The target was a HicA family addiction module toxin from Cyanophyceae.

Target sequence: MSRTITFAELEKLLLKLGFTALPTTGNHQVFKHQGSGALVVLPDYLKQAWVDTTHLVAVRRILLEYELLKEESFDLFFAKIPS

Starting minibinder sequence: MEALANAAASMLFGGFTKRQRREFLRSLARELGLSEEEYRELRRGFRRKYEEAAREFPEDVNDED

Backbone model:
């Protein structure tokens, strides 16, 4: 998997995992998982925009750190992430 | 504040200049309404997390302004 995903797809995943979007007034998208306190910060993407691989790596790292994403689904979603 | 610093460091590691990282933190703090003290805590936590990543992946560090 060398492909990336759209922001809409990433947002759907985060919401499904229990994140909620925090209100911001500017150029950032912030999501918070209330149960764990995990935060994800992304640039202000359009829904159809492809998410930069660097940002996908960041999201994956956070989800793994807080144990919010399980094994197989996560690996397929983020299978090829540069360091 | 630790969670926010971790999120920012993860987002900004690799490919960003020092200026871009500084501007990102300042803009993020403004958008979230952080106090000056909270912003300083964010910057300290960010530095810690960024340096941890830099030790593990020194090839991805960008020192450009």
């Amino acid at each position: 998997m060398s492909r990336t995903i759209t922001f809409a797809e990433l947002e759907k995943l985060l919401l499904k995992l229990g994140f909620t979007a925090l209100p911001t007034t500017g150029n950032h998208q912030v999501f918070k998982h209330q149960g764990s306190g995990a935060l994800v910060v992304l640039p202000d993407y359009l829904k159809q925009a492809w998410v930069d691989t660097t940002h996908l790596v960041a999201v994956r790292r956070i989800l793994l750190e807080y144990e919010l994403l399980k094994e197989e689904s996560f690996d397929l979603f983020f299978a090829k992430i540069p360091s | 504040m630790e969670a926010l610093a971790n999120a920012a460091a993860s987002m900004l590691f690799g490919g960003f200049t020092k200026r871009q990282r500084r501007e990102f933190l300042r803009s993020l703090a403004r958008e979230l309404g952080l106090s000056e003290e909270e912003y300083r805590e964010l910057r300290r936590g960010f530095r810690r997390k960024y340096e941890e990543a830099a030790r593990e992946f020194p090839e991805d560090v960008n020192d450009e302004d």

All structures and binding outcomes here are predictions, with no experimental measurements behind them.

What S10K did to predicted binding was strengthen it. The starting design could not be placed reliably on the target, whereas K10, in binder helix 1, lay against target R61 and I62 and formed a salt bridge with E65. Lysine probably suited this helical patch by offering a long hydrocarbon stem and a positive tip. This mutant became the working design.

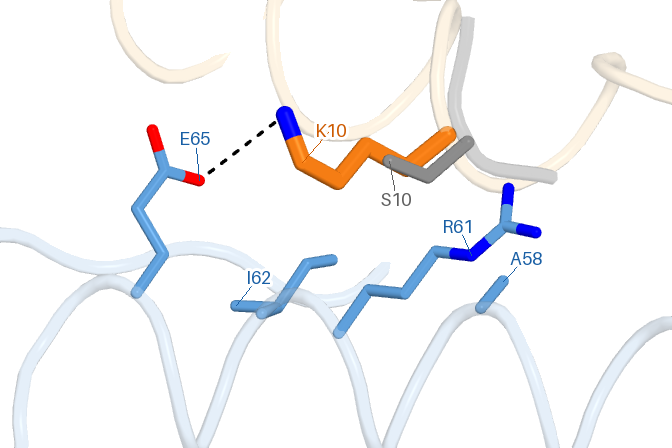
S10K, with the old side chain in gray, the new one in orange, and target A58, R61, I62 and E65 in blue. These views use one predicted model apiece and draw its polar contacts as dashes; only those that persist from model to model count as bonds in the text.

In the case of L4F+L28H, predicted binding suffered greatly. Binder L4 (helix 1) had contacted target L39, and binder L28 (helix 2) target H28 and V41, all strand residues. The mutant had no dependable pose and was dropped; added bulk, added polarity or both could have been responsible.

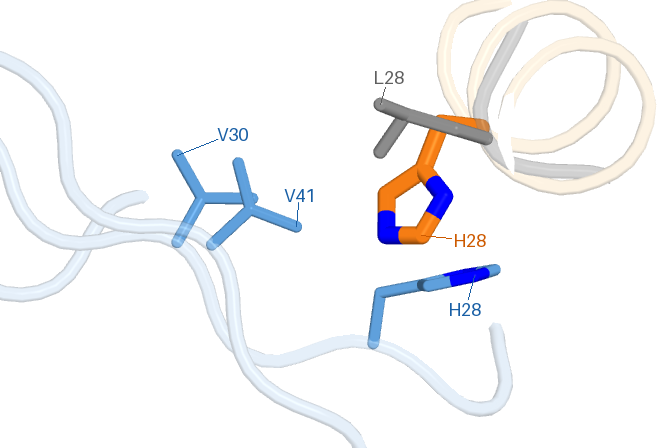
L28H overlaid on the working design's pose, with target H28, V30 and V41.

The computed reading of N6Y+F24H was a probable large loss in affinity. Binder N6 (helix 1) had hydrogen-bonded to target E65, while binder F24 (helix 2) had rested on target H28 and V41. No reliable complex remained to show which change mattered, and neither was kept.

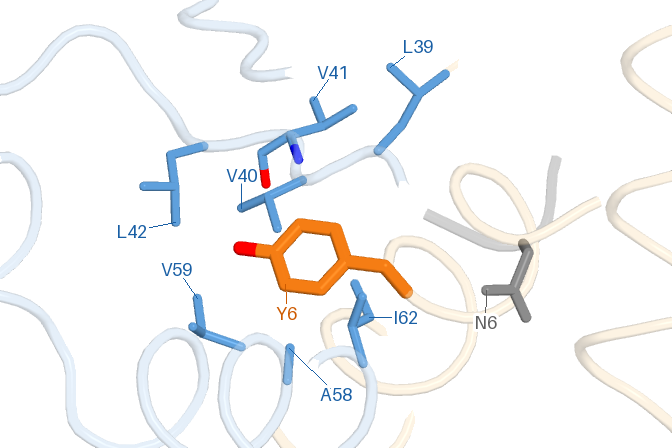
N6Y overlaid on the working design's pose, with target L39 to L42, A58, V59 and I62.

The net result of A7L was much poorer predicted binding. Binder A7, in helix 1, had fitted against target L39, V40 and V41. The rejected leucine mutant found no clear placement, suggesting that the helix approached this strand too closely to admit a large side chain.

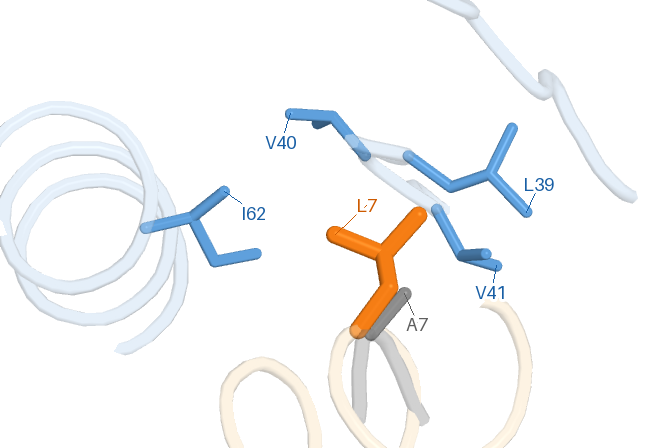
A7L overlaid on the working design's pose, with target L39, V40, V41 and I62.

Introducing G14T left modelled binding about the same. The binder's loop glycine had made no persistent target contact, and threonine reached target T54 without evident benefit. G14 was retained.

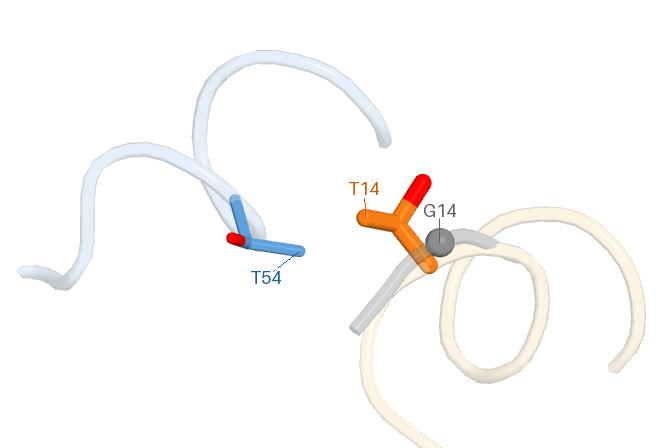
G14T with target T54.

The predicted effect of N6W was to weaken binding sharply, and it was discarded. Binder N6 had donated a hydrogen bond to target E65, and with tryptophan the pose became uncertain. The large ring was presumably a poor substitute for a compact amide beside that carboxylate.

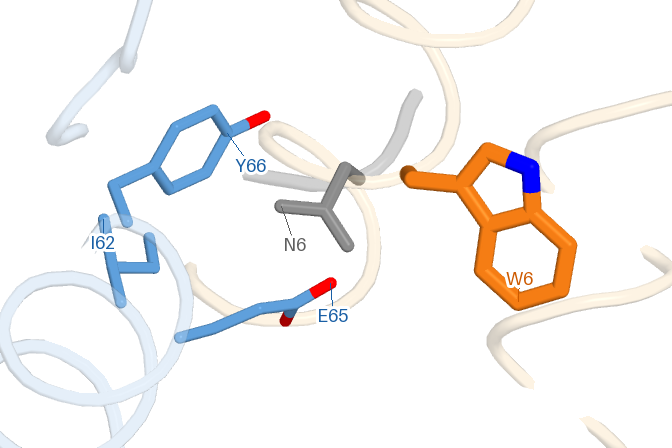
N6W with target I62, E65 and Y66.

As for M11I, computed binding deteriorated severely. Binder M11, in helix 1, had reached target L42 and H55, but isoleucine gave no trustworthy complex. Hydrophobicity alone seemed insufficient, perhaps because the site needed the flexible, unbranched chain of methionine, which was kept.

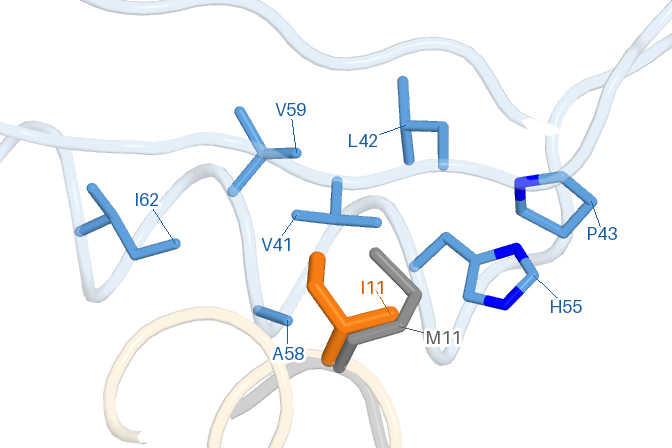
M11I with target residues including V41, L42, P43 and H55.

The prediction for A3G+L28P pointed to a large loss in affinity. Binder A3 (helix 1) had touched target L39, and binder L28 had covered target H28 and V41. The pair yielded no reliable pose and was dropped. Both mutations removed nonpolar surface and could have destabilized a helix, so neither could be singled out.

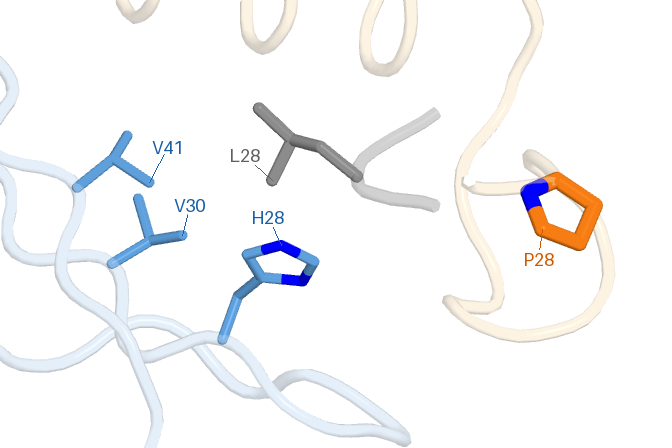
L28P overlaid on the working design's pose, with target H28, V30 and V41.

Overall, F57E gave far poorer modelled binding. Binder F57, in a loop, had lain against target R61. Although glutamate might have paired with arginine, the mutant could not be positioned with confidence and was rejected. A broad aromatic face apparently served better here than an opposite charge.

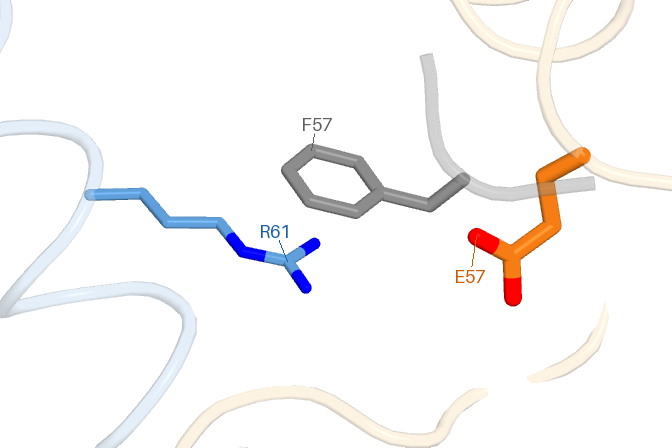
F57E overlaid on the working design's pose, with target R61.

Introducing F16Q+F57W left predicted binding essentially intact. Binder loop residue F16 had only grazed target H55, and Q16 made no lasting contact. Binder W57 preserved the packing against target R61, consistent with a preference for an aromatic ring. The working design was unchanged.

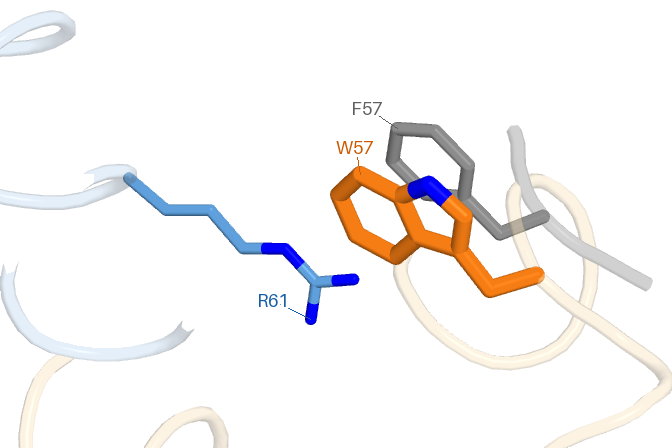
F57W with target R61.

What M11D+L32Q did to computed binding was weaken it drastically, leaving no well-defined pose. Binder M11 had contacted target L42 and H55, whereas binder L32 (helix 2) had merely brushed target T24. A short, charged aspartate in largely nonpolar surroundings was a plausible cause, though it was not tested alone. Both mutations were discarded.

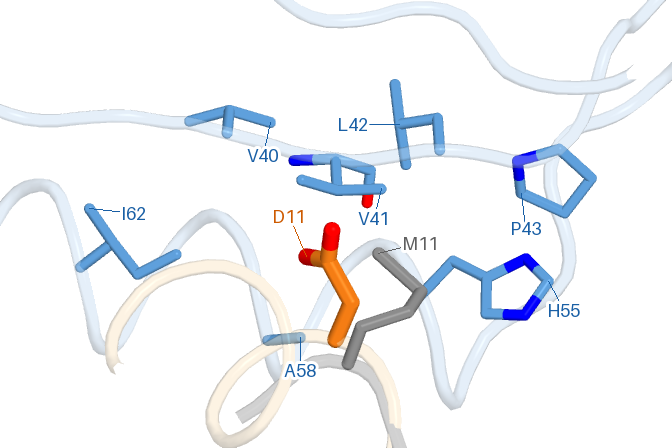
M11D overlaid on the working design's pose, with target residues including V41, L42, P43 and H55.

With L28K, predicted binding suffered heavily, and leucine was retained. Its packing against target H28 and V41 gave way to an uncertain placement, probably because a charged amine was poorly tolerated against this part of the target's sheet.

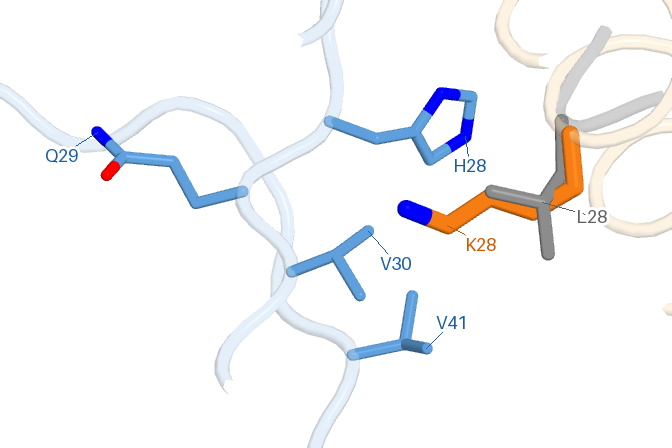
L28K overlaid on the working design's pose, with target H28, Q29, V30 and V41.

The computed assessment of F13H was that it probably made no real difference. Binder loop residue F13 had skimmed target T54 and R61, while H13 held no regular contact. Binder M11 gained packing against target V41, but the mutation was not adopted.

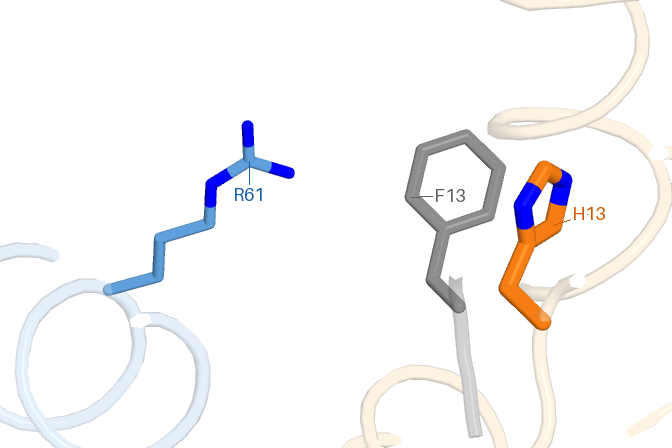
F13H with target R61.

On balance, E31Q left predicted binding unaffected. Binder E31, in helix 2, had lain along target G26 to H28, hydrogen-bonding to T25, N27 and H28. Q31 kept the bonds to the backbone of target N27 and H28 and added one to T24, while binder S27 and the L28 backbone gained bonds to target H28. The charge thus seemed dispensable, although E31 stayed in the working design.

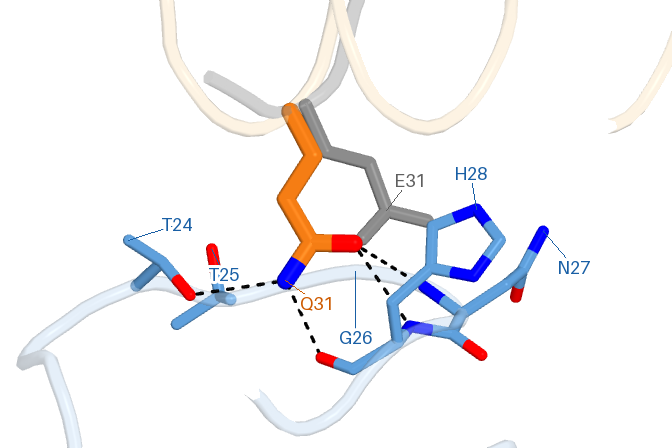
E31Q with target T24 to H28.

Introducing F16Y+E31G raised predicted binding substantially. Where binder F16 had scarcely met target H55, Y16 packed against it and formed a hydrogen bond. Binder G31 gave up the glutamate's contacts but bonded through its backbone to target T24 and the backbone of T25. Binder S27 and the L28 backbone also bonded to target H28, and binder M11 reached target V41. The added hydroxyl, a closer approach allowed by glycine, or both may have helped. The pair entered the working design.

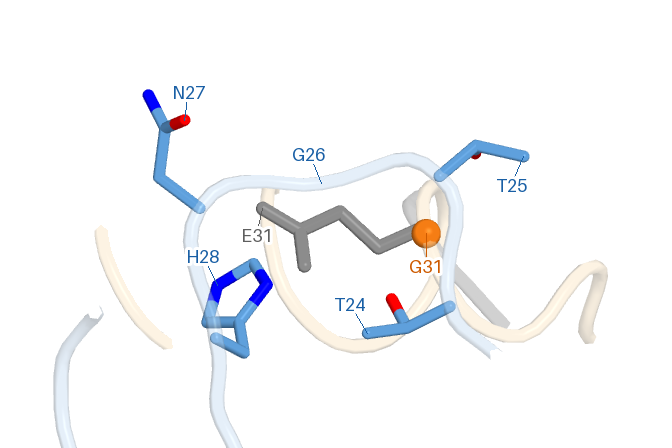
E31G with target T24 to H28.

The effect of F24Q was to strengthen modelled binding greatly. Binder F24 had rested on target H28 and V41; Q24 instead hydrogen-bonded to H28, which lost its bonds to binder S27 and L28. Binder M11 exchanged target H55 for H28, and binder loop residue D60 gained a salt bridge with target R61. The amide may have been a better partner for the histidine, though these wider shifts could also have contributed. Q24 was carried forward.

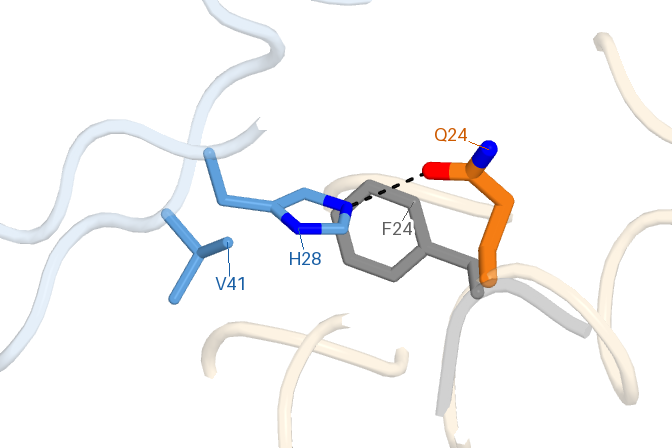
F24Q with target H28 and V41.

In the case of N6Y alone, predicted binding suffered. Binder Y6 lay against target E65 and Y66, but E65 lost both its hydrogen bond from binder N6 and its salt bridge with binder K10. As with tryptophan, aromatic bulk appeared unable to replace the polar pairing, and N6 was kept.

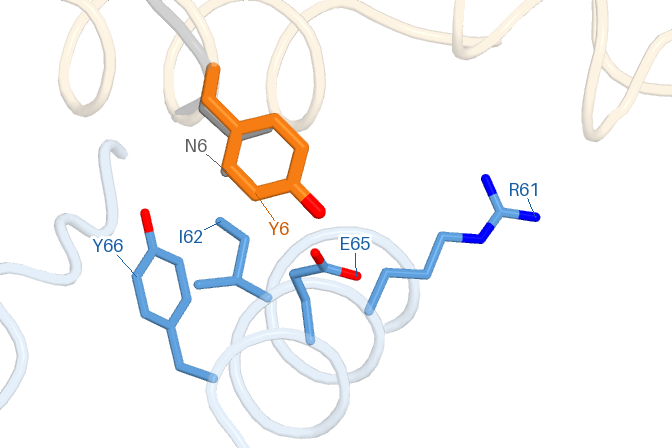
N6Y with target R61, I62, E65 and Y66.

The modelled reading of L28E+G31Y was a probable steep loss in affinity, with no credible pose. Binder L28 had packed against target H28 and V41, and binder G31 had shared a backbone hydrogen bond with target T25. Burying a charge, crowding the target loop, or both might have explained the result. Neither mutation was retained.

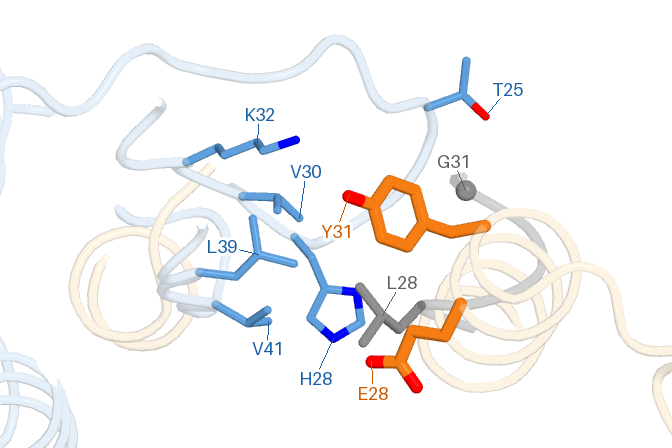
L28E+G31Y overlaid on the working design's pose, with target T25, H28, V30, K32, L39 and V41.

The best design overall carried S10K+F16Y+F24Q+E31G. It was predicted to bind far better than the starting design, through a confidently modelled interface.

Final sequence: MEALANAAAKMLFGGYTKRQRREQLRSLARGLGLSEEEYRELRRGFRRKYEEAAREFPEDVNDED

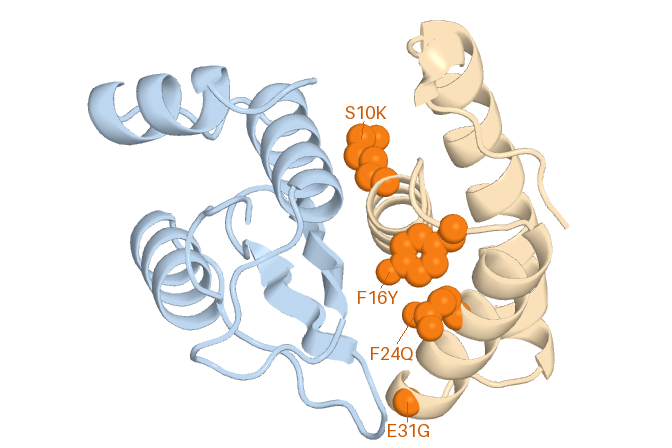
The whole final complex, with the target in pale blue, the binder in pale orange and the side chains that differ from the start as orange spheres.

The predictions favored a nonpolar core against the target's L39 to P43 strand, supplied by binder A3, L4, a small A7, an unbranched M11 and an aliphatic L28. Around it they favored matched polar partners: a compact amide at binder position 6 and lysine at 10 for target E65, and glutamine at 24 for target H28. Binder Y16 and G31, favored as a pair, met target H55 and the T25 backbone, respectively, with binder L32 against target T24. Target R61 was best served by an aromatic residue at binder position 57 and also paired with binder D60. Changes at binder loop positions 13 and 14 made little difference. The predictions disfavored bulk at binder positions 6 and 7, branching at 11, charge in the nonpolar core, notably at 28, and glutamate in place of the ring at 57.